The target is the probable GTP-binding protein EngB from bacteria.

Target sequence: MNPIGLKRKPLPEIIFLGRSNVGKSSLINCLLNHKKLARTSSTPGKTRLFFFYEIEEKLLFVDPPGFGYAKVSREERARWLQEMERYLREAEMLLGVILIMDVRHAPTSIDYDMAEWLAGQQIRTAYALNKIDKLSRSKLNQSLNRFEAMIDFPNSGIAVPFSAQNKTGRSELWSVIDQWRELI

Starting binder sequence: MTDKEKNKKDIKELKEKYEGDEDELILELEDKETGIKIIIYDWFGDETKEEVKEILKKFLKEL

Backbone model:
């Protein structure tokens, strides 16, 4: 069972995944309508801790450690996958994963590997294409085209352009979460 | 009791609980303005007590 669930009534869970520096904490703070509830980049360094945000005793946001650092060992990556697989097996009320990408960069092989891994686990996935405010309209359109192949995995089909800076995509991402809550 | 005094009491109670009860639960507190509970958990089981204390110190300074 989920360790949190063993000590508490299980809640519907949304897991937020992303490589370091994609703006995961800023996106979570934006969804929660708060400036600093989730840890930001001002707390530097690697952490292996899970952060949970319980919302009105109805919903749990799960913020695990980031994946796919450029300098992590193969052993560290394998360990991350093993622990995440254990968490996913023990999560009784997982609604889905929001996989956060930075639109300023093309998807990497690590990003494709994560998307494929989620599909293989049959985990409902939505993509938050973050930091759209950093690109011109033309460059944003080019970037979004690069992400089309990734979002065609069978466990997804939803991509939300997002900016924590100006809150673009916030309502759309909440709509996805709410739709997932209705399926259970 | 003021919100600041209440937060100090809640943090002390969680620290005592962490030290005595659960190896993996590090901190649980509530943001009084939003009502959102923040839970920090050592799922990997890899952090030393010194590393945990440093992480908590930085987290609480920013809160």
């Amino acid at each position: 069972m989920n360790p949190i669930g063993l000590k508490r009534k299980p809640l519907p869970e949304i897991i937020f995944l992303g490589r370091s520096n994609v703006g995961k904490s800023s996106l979570i703070n934006c969804l929660l309508n708060h400036k600093k509830l989730a840890r930001t980049s001002s707390t530097p360094g690697k952490t292996r801790l899970f952060f949970f945000y319980e919302i009105e005793e109805k919903l749990l946001f799960v913020d695990p450690p980031g994946f796919g650092y450029a300098k992590v060992s193969r052993e560290e990556r394998a360990r991350w996958l093993q622990e995440m697989e254990r968490y996913l097996r023990e999560a009784e009320m997982l609604l889905g994963v929001i996989l956060i990408m930075d639109v300023r960069h093309a998807p990497t092989s690590i990003d494709y590997d994560m998307a494929e891994w989620l599909a293989g686990q049959q985990i409902r996935t939505a993509y938050a294409l973050n930091k759209i405010d950093k690109l011109s309209r033309s460059k944003l359109n080019q970037s979004l085209n690069r992400f089309e192949a990734m979002i065609d995995f069978p466990n997804s089909g939803i991509a939300v352009p997002f900016s924590a800076q100006n809150k673009t995509g916030r309502s759309e991402l909440w709509s996805v979460i709410d739709q997932w809550r209705e399926l259970i | 009791m003021t919100d600041k005094e209440k937060n100090k009491k809640d943090i002390k109670e969680l620290k005592e609980k962490y030290e005595g009860d659960e190896d993996e639960l590090i901190l649980e507190l509530e943001d009084k303005e939003t009502g959102i509970k923040i839970i920090i958990y050592d799922w990997f089981g890899d952090e030393t007590k010194e590393e945990v204390k440093e992480i908590l110190k930085k987290f609480l300074k920013e809160l």

Every judgment of binding here comes from a prediction, and the structures too are computed rather than measured.

## Variant 1: I26V/E28D/F59G

In the starting binder, the first baseline, I26 touches target L49, E28 forms a salt bridge with target R8, and F59 rests against target R39 and F51. Computed binding goes down. D28 keeps the bridge, but V26 and G59 make no steady contact. Lost packing is a likely cause, and glycine may also destabilize the binder's second helix.

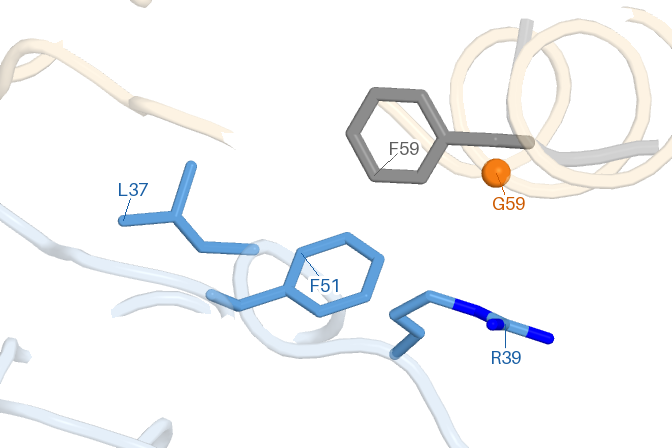
F59G near target L37, R39 and F51, with the old side chain gray, the new residue orange and target residues blue. Dashes in these pictures mark polar contacts in a single prediction; the discussion ignores those that don't recur across predictions.

## Variant 2: F44Y

The binder's loop residue F44 nestles among target R48, F50, P65, R79, W80 and E83. With tyrosine, the modelled interaction gets weaker. Y44 reaches only R48 and E83, suggesting that the site accommodates the added hydroxyl poorly.

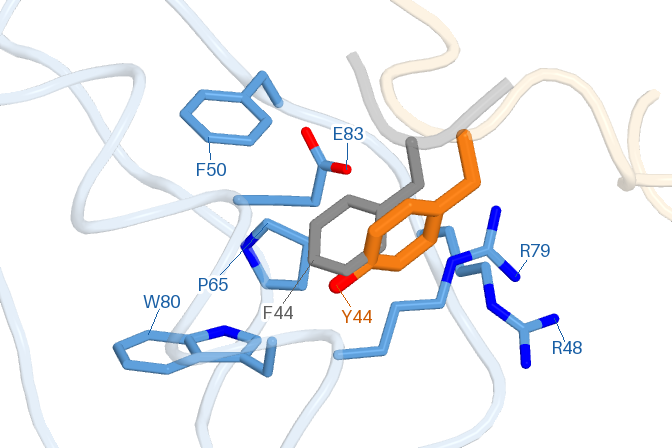
F44Y among target R48, F50, R79, W80 and E83.

## Variant 3: T34H

T34, in a binder loop, touches target H34. Predicted binding is essentially unchanged, and the baseline stays. Histidine keeps that contact, while hydrogen bonds gained elsewhere may offset some lost packing.

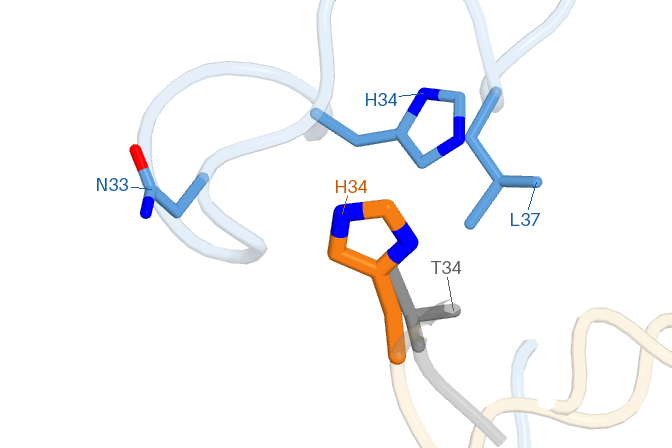
T34H beside target N33, H34 and L37.

## Variant 4: D46E

The binder's loop residue D46 forms salt bridges with target R48 and R79. The variant is about level by the score and is not kept. Glutamate makes the same bridges, so the extra length appears to matter little.

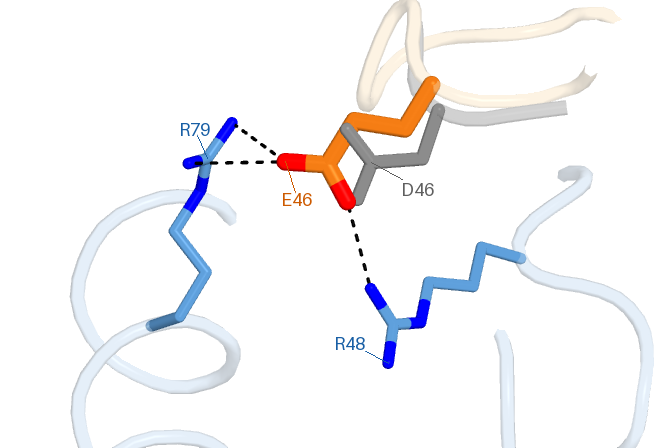
D46E with target R48 and R79.

## Variant 5: E62Q

E62, in the binder's second helix, only grazes target K36 and T40. Computed binding goes up, and E62Q enters the baseline. Q62 hydrogen-bonds to the backbone of target K36, A38 and T40 and to the T40 side chain, and lies against R39. The likely reason is that an amide can donate hydrogen bonds to backbone carbonyls, which a carboxylate cannot.

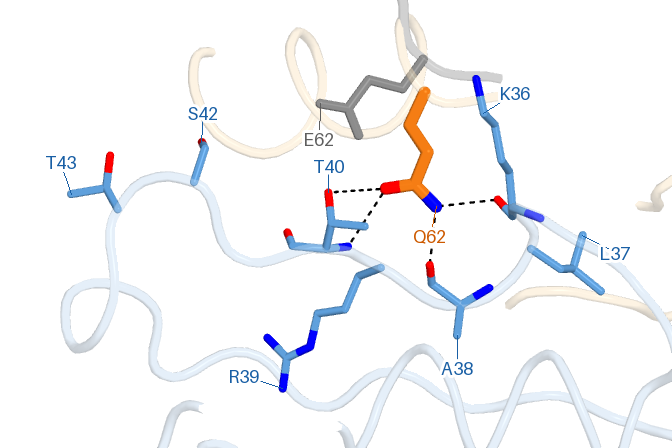
E62Q beside target K36, A38, R39 and T40.

## Variant 6: I36T/K37P/D46N

On the binder's third strand, I36 contacts target L32, L37 and Y53, while K37 pairs with the backbone of target E54 and forms salt bridges to E54 and E57. Binder D46 bridges to target R79. Predicted binding is sharply reduced. No reliable bound structure emerges, so new contacts are unknown. Proline, lacking a backbone NH, plausibly disrupts strand pairing, although the other substitutions may contribute.

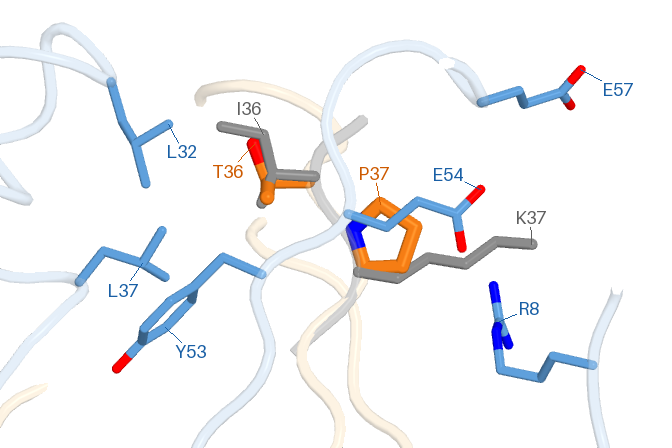
K37P and I36T near target L32, L37, Y53, E54 and E57.

## Variant 7: E28Q/F44Q/E47K

Binder E28 pairs with target R8, F44 fills the site around target F50, and E47 hydrogen-bonds to the backbone of target R48. This variant is far inferior by the score, and the binder cannot be placed with confidence. Losing an aromatic anchor while becoming more positive near target arginines could explain the drop.

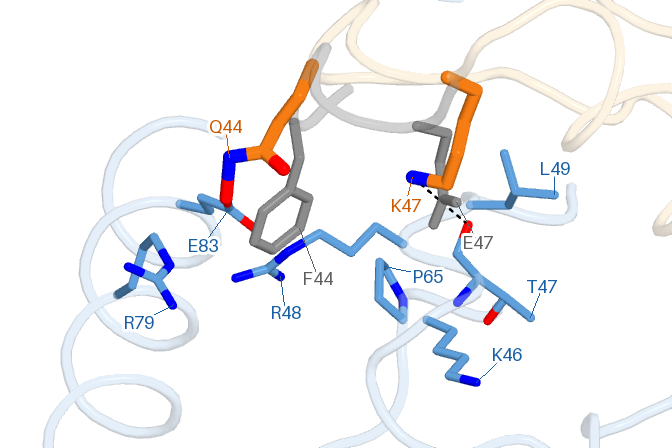
F44Q and E47K near target R48, L49, R79 and E83.

## Variant 8: D46S/E47I/L63F

In the baseline, D46 bridges to target R79, E47 bonds to the backbone of target R48, and terminal L63 touches target L37. The modelled interaction weakens. I47 retains packing against target L49 but loses the hydrogen bond, and S46 and F63 hardly reach the target. The missing polar contacts may be part of the cost.

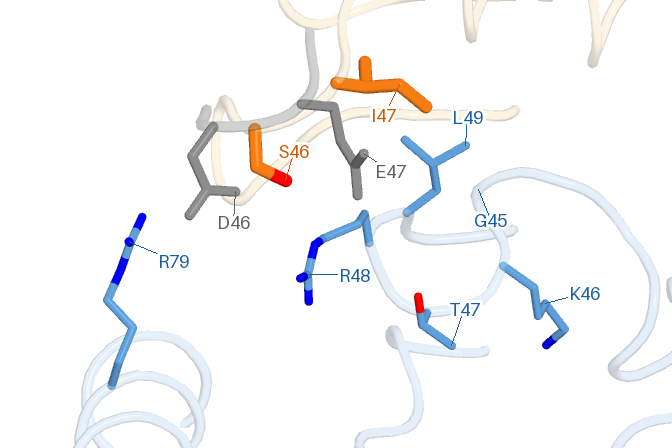
E47I and D46S near target T47, R48, L49 and R79.

## Variant 9: I36M/I39L/D42N

Along the binder's third strand, I36 meets target L32, L37 and Y53, I39 meets target I4 and F52, and D42 meets target L49. Computed binding falls. Most contacts survive, though L39 no longer reaches I4, so they explain little. Isoleucine's strong preference for strands may matter.

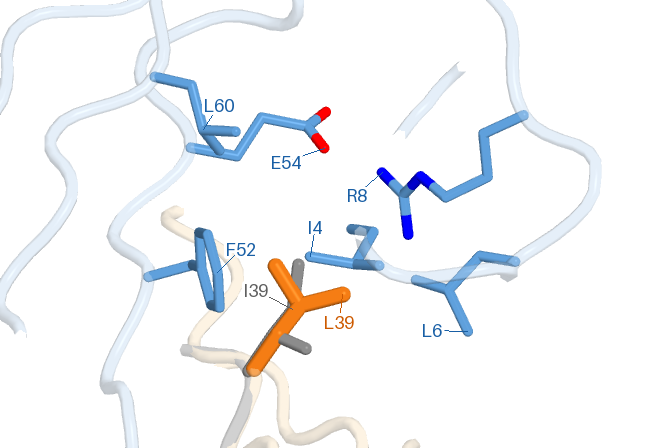
I39L near target I4, R8 and F52.

## Variant 10: T34Y/I38F/Y41V

Binder T34 touches target H34, I38 lies against target L37 and Y53, and Y41 covers target P3 and F52. Predicted binding is reduced. The larger Y34 and F38 find no new partners, V41 loses P3, and binder K37 loses its bridge to target E57. The new rings may shift the fit, but no substitution is tested alone.

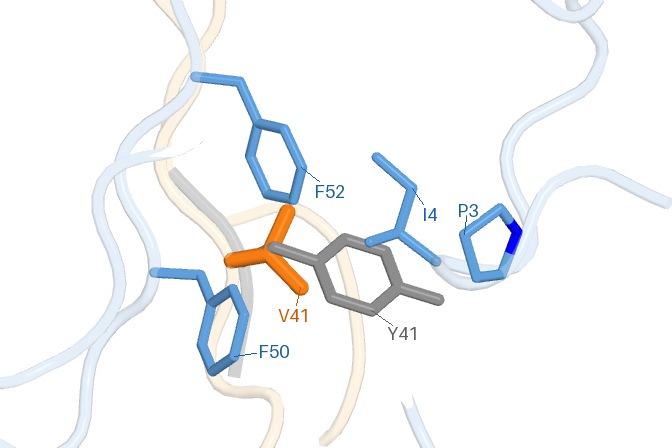
Y41V near target P3, I4, F50 and F52.

## Variant 11: Y41A/E47Q/F59Y

Besides covering target P3 and F52, binder Y41 pairs with the backbone of target F50. E47 contacts target R48 and L49, and F59 contacts target R39 and F51. The modelled interaction gets stronger, and all three substitutions join the baseline. A41 keeps only the backbone pairing, Q47 adds a hydrogen bond to target T47, and Y59 adds one to the backbone of target L37. These bonds may outweigh the packing lost at position 41.

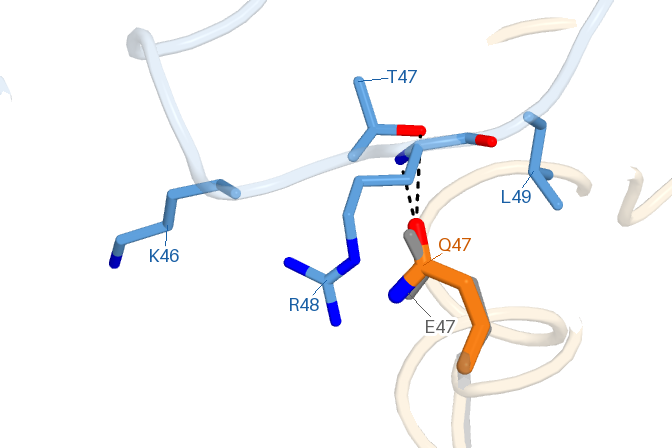
E47Q beside target K46, T47, R48 and L49.

## Variant 12: K37G/L63R

Binder K37 lies against target E54 and bridges to E57, while L63 touches target L37. The result is inferior by the score. G37 retains only its backbone bond to E54, and R63 merely brushes target K36. Lost side-chain contacts and a more flexible strand are both plausible causes.

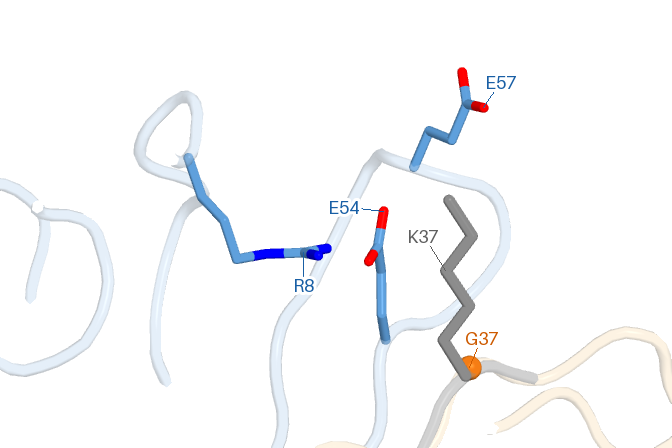
K37G near target R8, E54 and E57.

## Variant 13: A41Y/Y59F/Q62E

These substitutions restore starting residues. In the baseline, A41, Y59 and Q62 all hydrogen-bond to the target backbone. Computed binding goes down. Y41 regains target P3 and F52, but F59 and E62 lose their bonds to the backbone, supporting the inference that those bonds are worth more than the ring at position 41.

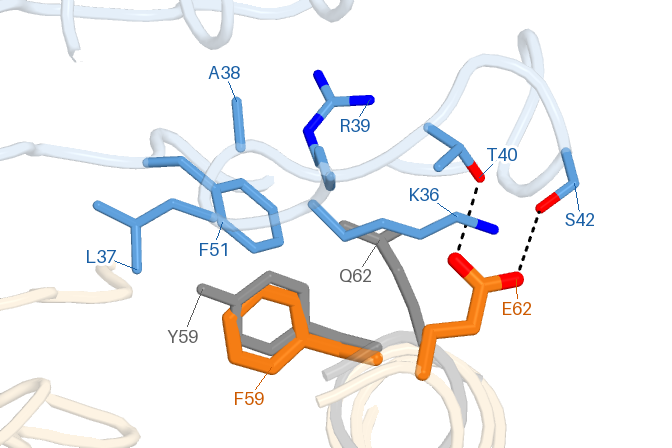
Q62E and Y59F near target K36, L37, A38, T40 and F51.

## Variant 14: L25I/I55V

L25, on the binder's second strand, has no steady target contact, while I55, in its second helix, touches target T47 and L49. The variant is superior by the score and becomes the baseline. I25 grazes target I4, and V55 sits against target L49 and F51. Valine may fit this hydrophobic patch better, but the contacts offer no clear explanation.

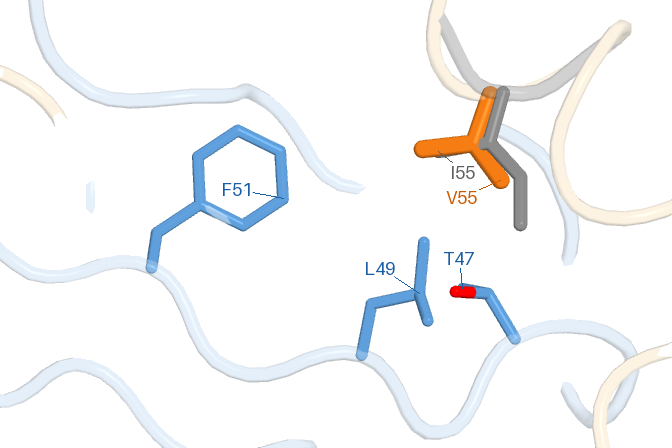
I55V beside target T47, L49 and F51.

## Variant 15: K9Y/D23G/W43Y

Binder K9 makes no steady contact, and D23 just reaches target P3. The loop residue W43 lies among target P3, F50, R86, Y87 and E90. Predicted binding is improved, and all three substitutions are kept. Y43 adds packing against target N2 and I4 and hydrogen-bonds to E90, while Y9 and G23 touch the target only lightly. Binder E22 also gains a salt bridge to target R86. The smaller ring and flexible glycine may together let these loops settle differently.

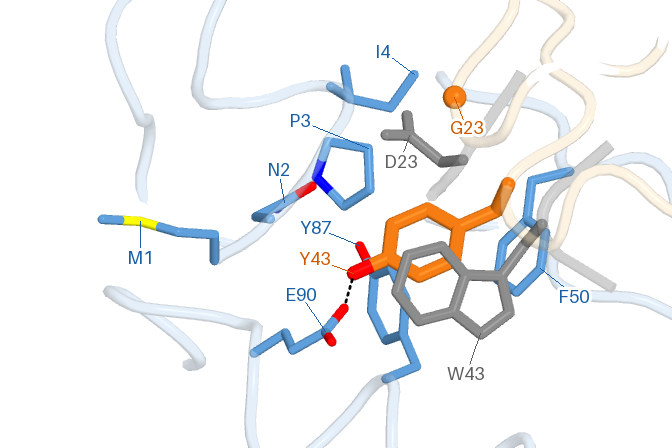
W43Y and D23G near target N2, P3, I4, Y87 and E90.

## Variant 16: F44L/Q62V

Binder F44 now rests against target F50, E83 and R86, and Q62 bonds to the backbone of target K36, A38 and T40. The modelled interaction gets much weaker. L44 touches only target R48 and E83, and V62 only target R39. Losing the aromatic contact with F50 and losing the amide's hydrogen bonds probably both contribute.

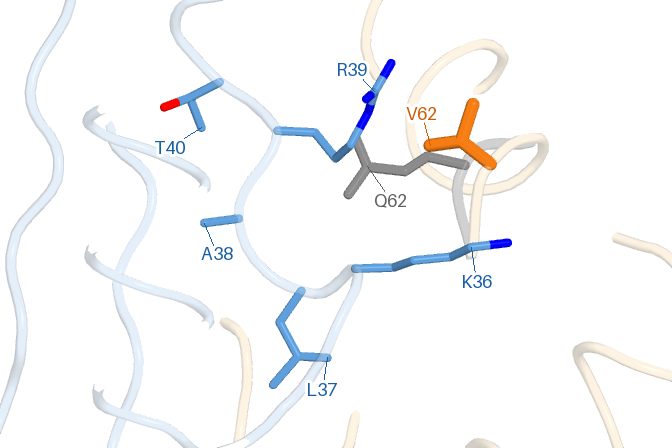
Q62V beside target K36, A38, R39 and T40.

## What the predictions favor

The best design is variant 15, which carries K9Y/D23G/L25I/Y41A/W43Y/E47Q/I55V/F59Y/E62Q and has far stronger predicted binding than the start.

Final binder sequence: MTDKEKNKYDIKELKEKYEGDEGEIILELEDKETGIKIIIADYFGDQTKEEVKEVLKKYLKQL

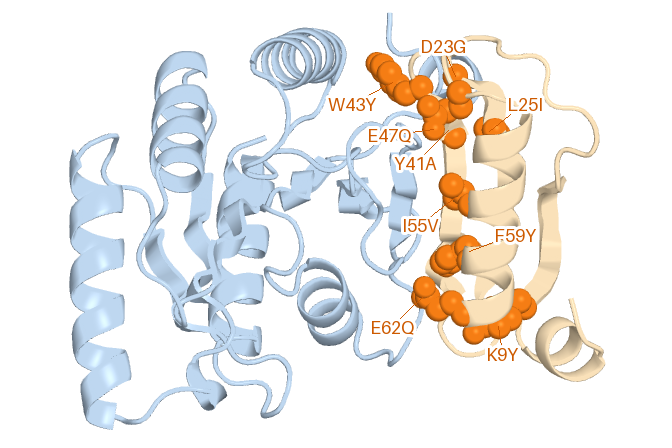
The final complex, with the target pale blue, the binder pale orange and side chains that differ from the start as orange spheres.

The predictions favor a binder strand whose positions 37, 39 and 41 pair with the backbone of target E54, F52 and F50. Isoleucines at 36, 38, 39 and 40 cover the neighboring hydrophobic surface, lysine suits 37, and alanine can suffice at 41.

In the following binder loop, they favor tyrosine at 43, phenylalanine at 44 against target F50, and either acidic residue at 46 facing target R48 and R79. Valine suits 55 in the second helix. Binder Q47, Y59 and Q62 hydrogen-bond to the backbone of target loops, and Q62 has the clearest support because it is tested alone.

Tyrosine at binder position 44 is disfavored on its own. Combined substitutions also argue against proline or glycine at 37, removing the ring at 44 or 59, and placing aliphatic side chains at 47 or 62.